# Fitting a minibinder to a bacterial N-acetyltransferase

The binder covers a surface of aromatic, aliphatic and charged side chains spread over the target's strands, loops and helices. That target is [ribosomal protein bS18]-alanine N-acetyltransferase from Bacillales, and the 71-residue binder has three helices and an extended tail.

Target sequence: MSDSLMFRRMRTEDIDQVLIVERESFTLPWSREAFYNELNTNQYAIYLVIEDEGKIVGYCGAWIVLDEAHITNIAILPEYRGQKLGEALLVKMIEVALSKQVIKMTLEVRVSNITAQSLYKKLGFQTGGTRKNYYTDNQEDAYVMWVNLS

Starting binder: MEDLREVARPLLKEFEEMYERGEIKSPGEFVVELLERFYEFSEELTEEEREELRELMEELREIFKDFRTEI

Predicted starting complex, target first:
């Protein structure tokens, strides 16, 4: 992993660059207001970024409720994919969750996204269920995946 | 437990209606509102109440859509 990469908490001043990652990654991007509210209003949310010499190249978010973490989104800029940065970011989020006594983590993933599913399985996640028509751009199902952290 | 379900059921219905009308601006607003309503009834949740909250979080995640991964 490059020495120029830094993992840290997302800050409000990152949002403009996070929106670039968002728009390059997703057909239905979150709004500026959604990120602002997650950082400034939602006390259950935790957001991390990967920074490469001042450039935001990826982010991950989660909601921690009781002793469970629920991943919201994970994205890496297209030109930075395939370098295990998504894995590193999720490992970092797991570390944060453990520090908050979280014992279980869950997420949703497209049934067609074999690359992400393989990564999650590598990290110990198991498929636990299906949410029908979860992705509204193409009505694709999501798998719900979970991992015990305790 | 019955009190939490009676508060939570109307709240989830309200969330779904607001979502259908396009009145919700961020997905985190639901989770904050749900948890605030739960803690209005109890400062410390029983194991049954915690399990109910976990189930309601699953229902809330189903109402929201499009949580996503691109790695």

All structures and binding effects described here are computed, not measured. Each mutant is compared with the baseline, the best design so far. Residues belong to the binder unless marked as the target's.

## Mutant 1

Problem: P27 rests on target W30 and W63, R50 touches target L66, and E62 pairs with target R131. What does P27E/R50N/E62R do?

Solution: Predicted binding is reduced. N50 keeps its contact, but E27 loses target W30, and R62 puts positive charge beside target R131. Repulsion and lost packing may both contribute.

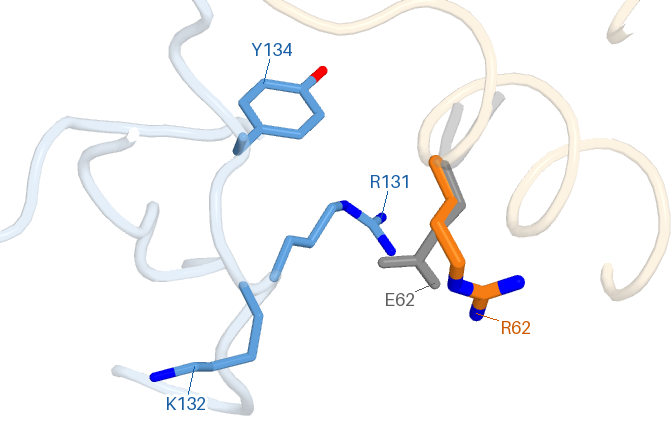
E62R, with the old side chain gray, the new one orange, and target R131, K132 and Y134 blue. Dashes in these pictures mark polar contacts in a single prediction; the discussion ignores those that don't recur across predictions.

## Mutant 2

Problem: L35, in helix 2, lies against target Y44 and V65. How does L35V fare?

Solution: The modelled interaction gets stronger, making this the baseline. Valine touches the same residues, so the contacts leave the gain unexplained; a smaller side chain may simply fit more easily.

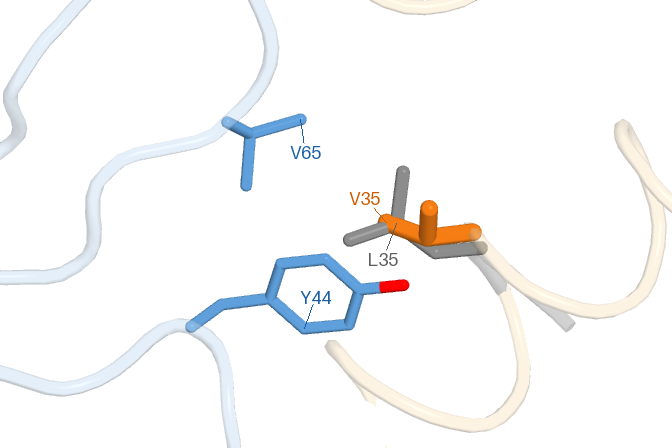
L35V beside target Y44 and V65.

## Mutant 3

Problem: One turn away, V31 meets target Y44 and W63. What follows from V31L?

Solution: Predicted binding is essentially unchanged, and the baseline stays. Leucine additionally reaches target V65, but this hydrophobic patch seems to accept either side chain.

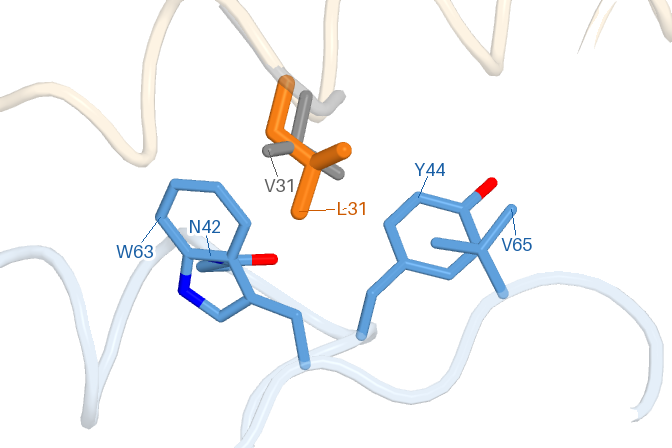
V31L among target Y44, W63 and V65.

## Mutant 4

Problem: E36, in helix 2, only grazes target Q43 and Y44. What is the effect of E36N?

Solution: The mutation is predicted to be tolerated, without gain, and is not kept. Asparagine is equally peripheral, which suggests that the charge matters little.

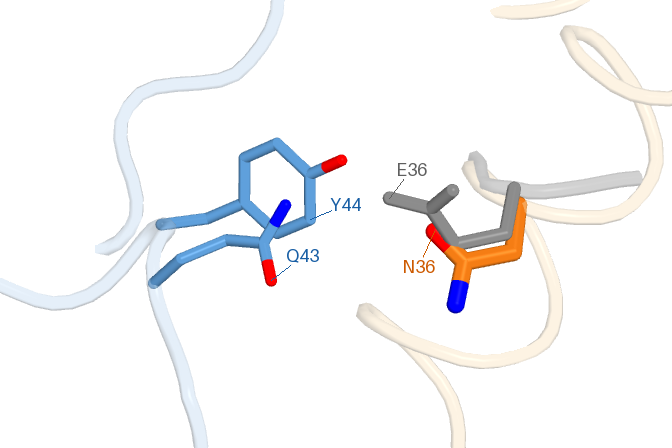
E36N near target Q43 and Y44.

## Mutant 5

Problem: R50, in helix 3, leans on target L66. How does R50H compare?

Solution: The predicted effect is negative. Histidine still touches target L66, while distant backbone hydrogen bonds to target T72 and Y134 disappear. Perhaps a short, rigid ring seats the helix less well than a flexible chain.

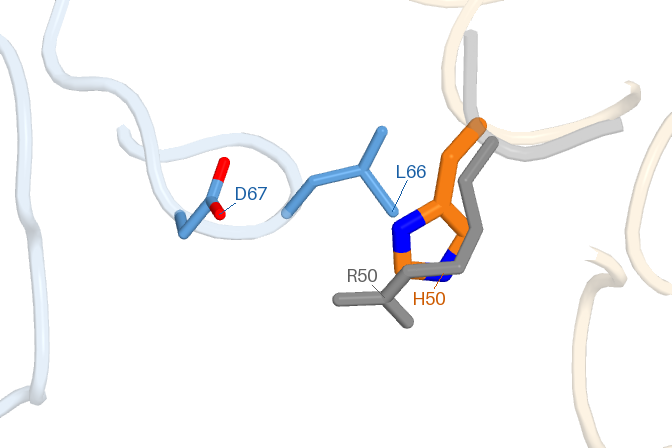
R50H beside target L66 and D67.

## Mutant 6

Problem: V31 touches target Y44 and W63, F38 has no steady target partner, R50 meets target L66, and E58 pairs with target R131 while lying near target E68. What does V31L/F38A/R50K/E58P do?

Solution: The modelled interface improves, and all four mutations enter the baseline. L31 adds target V65, A38 stays off the interface, and K50 retains target L66. P58 gives up the salt bridge but removes an acid near target E68, possibly easing repulsion. No single mutation can be credited, and V31L alone is neutral.

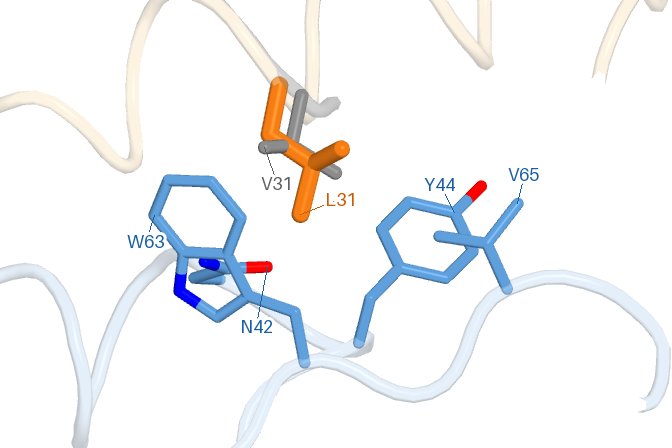
V31L with target N42, Y44, W63 and V65.

## Mutant 7

Problem: M57 touches target V65 and H70. In the following loop, K65 and D66 engage target Y134 and T136, while F67 nestles among target W30, W63, T72 and Y134. What happens with M57Y/K65M/D66Y/F67L?

Solution: Predicted binding is greatly reduced. The binder cannot be placed reliably, so its new contacts are unknown. Losing F67's ring and D66's side-chain hydrogen bonding are plausible causes.

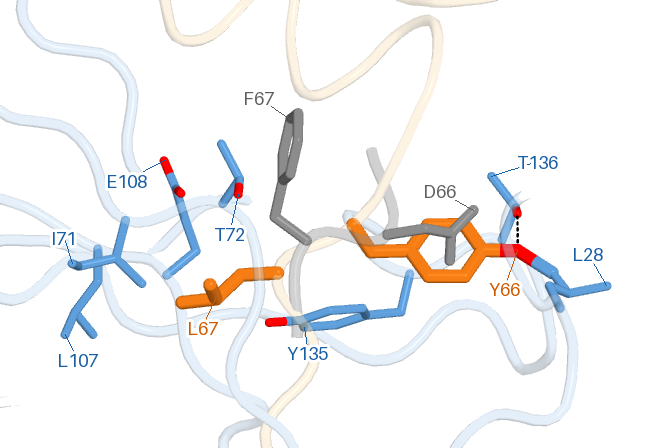
F67L and D66Y near target L28, T72, Y135 and T136.

## Mutant 8

Problem: D66 hydrogen-bonds to target Y134 and T136. What does D66N change?

Solution: The predicted effect is neutral, so the baseline keeps aspartate. Asparagine preserves these bonds, suggesting that shape and hydrogen bonding matter more here than charge.

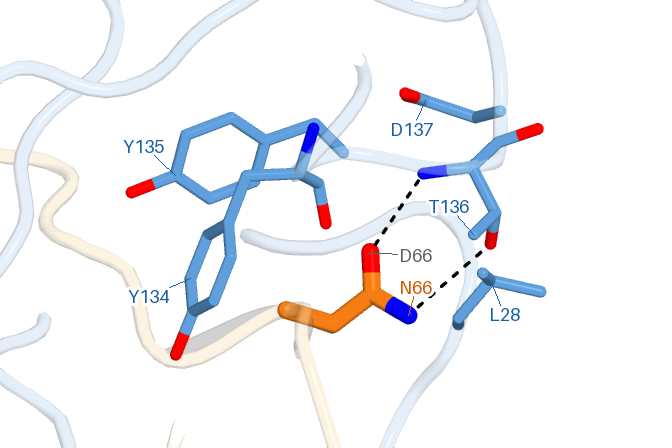
D66N beside target Y134, Y135 and T136.

## Mutant 9

Problem: K25 touches target E33, R61 and R68 form salt bridges with target E108 and E22 respectively, and terminal I71 sits among target I74, I76, G86, A116 and L119. How does K25E/R61G/R68G/I71Q fare?

Solution: The modelled interaction gets much weaker. Both salt bridges vanish, E25 faces a like charge, and Q71 packs against only target G86 and L119. G68 retains backbone hydrogen bonds and Q71 gains one, but these apparently cannot make up for the side chains.

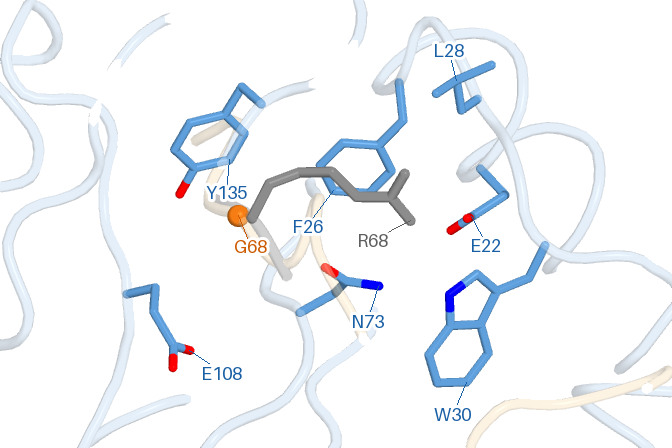
R68G with target E22, F26, N73 and Y135.

## Mutant 10

Problem: Y19 in helix 1 and F30 in helix 2 make no lasting target contact, and E36 brushes target Q43. What results from Y19V/F30M/E36N?

Solution: The combination is predicted to be advantageous and becomes the baseline. V19 and M30 remain off the interface, N36 grazes target Y44, and P58 gains a backbone hydrogen bond to target R131. Direct contacts explain little; the helices may settle differently.

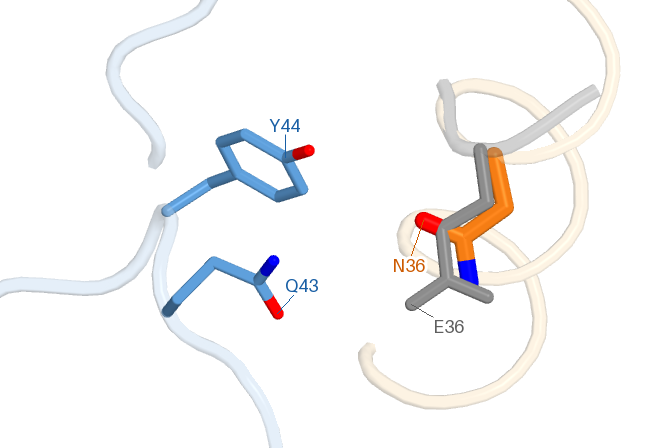
E36N alongside target Q43 and Y44.

## Mutant 11

Problem: L31 lies against target Y44, W63 and V65. What is the effect of L31F?

Solution: The modelled interface deteriorates sharply. Phenylalanine has the same neighbours, so the contacts do not explain why. Since valine and leucine both fit, the ring is probably too bulky.

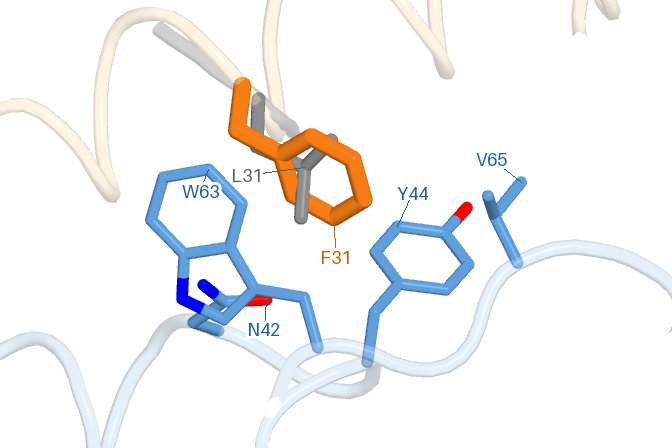
L31F among target Y44, W63 and V65.

## Mutant 12

Problem: E29 touches target N37, L31 sits on the target's Y44 patch, and K50 meets target L66. R61 bonds to target E108 and the backbone of target I71. What does E29D/L31I/K50A/R61Q do?

Solution: The predicted effect is strongly negative. D29 hydrogen-bonds to target N37, A50 keeps its contact, and I31 loses target V65. Q61 bonds to target H70 but lacks the salt bridge, a likely cost that this mutant does not isolate.

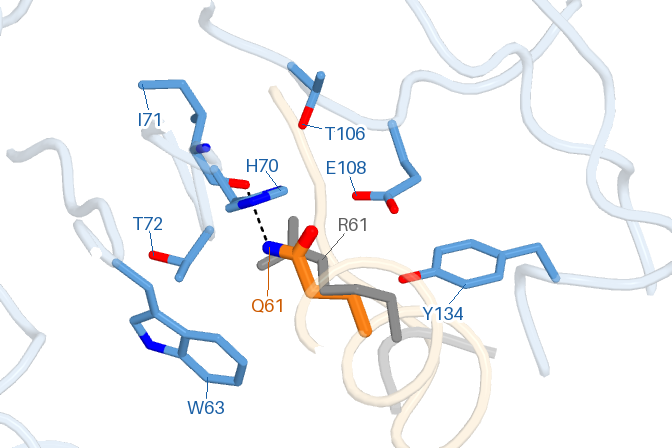
R61Q with target W63, H70, I71 and E108.

## Mutant 13

Problem: L31 contacts target Y44, W63 and V65. In the tail, R68 pairs with target E22, T69 hydrogen-bonds to target Y120, and I71 occupies the pocket by target L119. How does L31W/R68M/T69K/I71Y compare?

Solution: It is predicted to be severely damaging, and no dependable binding arrangement emerges. Tryptophan may crowd position 31, as phenylalanine seems to, while the altered tail may mismatch its site in charge and size.

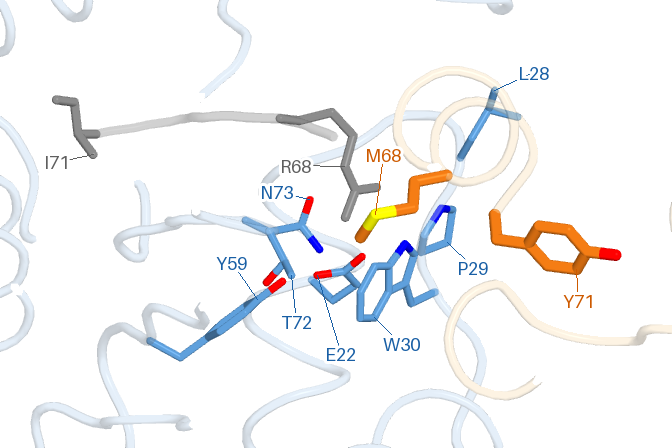
R68M and I71Y, laid onto the earlier design's pose, with target E22, W30, Y59 and N73.

## Mutant 14

Problem: Loop residue S26 touches target A34, K50 meets target L66, L53 covers target V65 and L66, and D66 bonds to target Y134 and T136. What follows from S26W/K50H/L53Y/D66T?

Solution: Predicted binding is much reduced. W26 adds target N37, T41 and N42, and H50 and Y53 keep their partners, but T66 trades the loop bonds for one to target W30. That trade may hurt, as may H50, which is unfavorable in mutant 5.

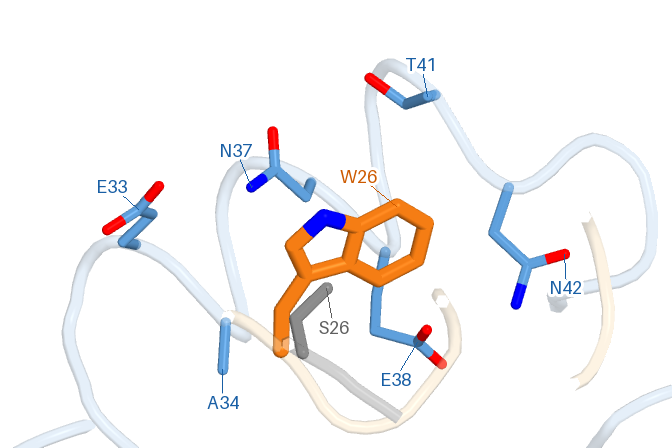
S26W near target A34, N37, T41 and N42.

## Mutant 15

Problem: P27 and F67 both touch target W30 and W63, E29 meets target N37, and L53 covers target V65 and L66. What happens with P27I/E29L/L53F/F67H?

Solution: The modelled interaction gets far weaker. L29 adds target T41 and F53 keeps its neighbours, but I27 loses target W30 and H67 leaves both tryptophans. Poorer packing on these rings is a plausible cause.

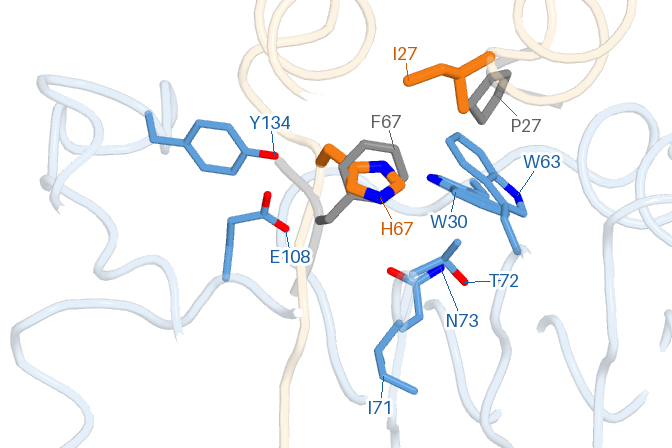
F67H and P27I with target W30, W63, T72 and Y134.

## Mutant 16

Problem: E20 and A38 lack steady target contacts, V35 touches target Y44 and V65, and P58's backbone bonds to target R131. How does E20K/V35L/A38L/P58E fare?

Solution: Predicted binding is about the same, and the baseline stands. K20 and L38 stay off the interface, L35 keeps both partners, and E58 restores the salt bridge to target R131. Valine's earlier advantage may depend on context or be offset here.

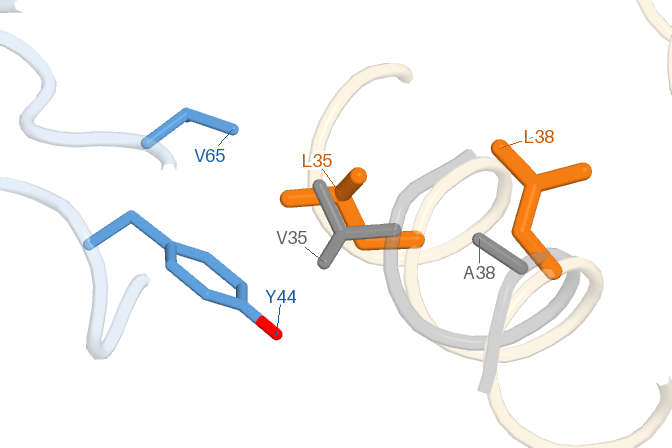
V35L and A38L with target Y44 and V65.

## Mutant 17

Problem: E29, in helix 2, touches target N37 and lies near the like-charged target E33. What does E29F do?

Solution: It is predicted to be tolerated, with no gain, and is not adopted. F29 finds no steady partner, so the position may contribute little, or relieved repulsion may balance lost contact.

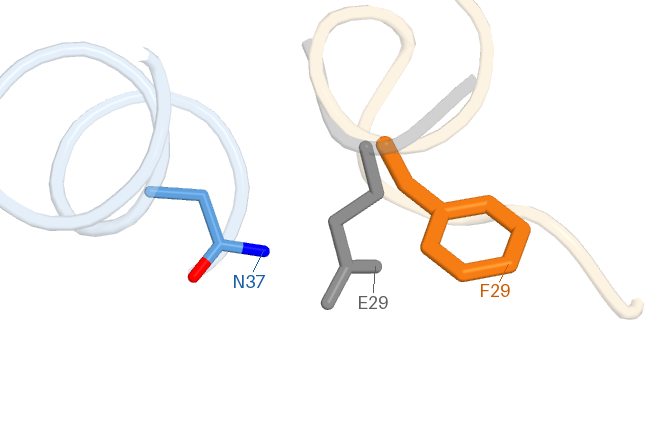
E29F near target N37.

## What the target wants

The best design is mutant 10, carrying Y19V/F30M/V31L/L35V/E36N/F38A/R50K/E58P. Its predicted binding is greatly improved over the start, and its interface is modelled with confidence.

Final binder: MEDLREVARPLLKEFEEMVERGEIKSPGEMLVELVNRAYEFSEELTEEEKEELRELMPELREIFKDFRTEI

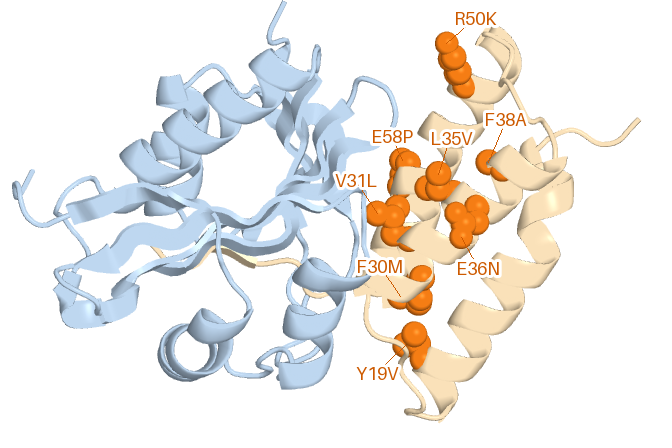
The final complex, with the target pale blue, the binder pale orange, and side chains that differ from the start as orange spheres.

On the target's Y44, W63 and V65 patch, the predictions favor modest aliphatic side chains: valine or leucine at binder position 31 and, less firmly, valine at 35. Beside target L66, they favor flexible arginine or lysine at 50. Single mutations argue against phenylalanine at 31 and histidine at 50.

They also favor keeping P27 and F67 on the target's tryptophans, R61 and R68 opposite its glutamates, T69 bonded to target Y120, and I71 in its hydrophobic pocket. These preferences are inferred from combined mutations, so their individual weights are uncertain. Position 66 accepts aspartate or asparagine, while 29 and 36 show room for variation. Overall, the predictions favor adjusting the helices while avoiding changes that strip the loop and tail of their charge pairing, hydrogen bonds and close packing.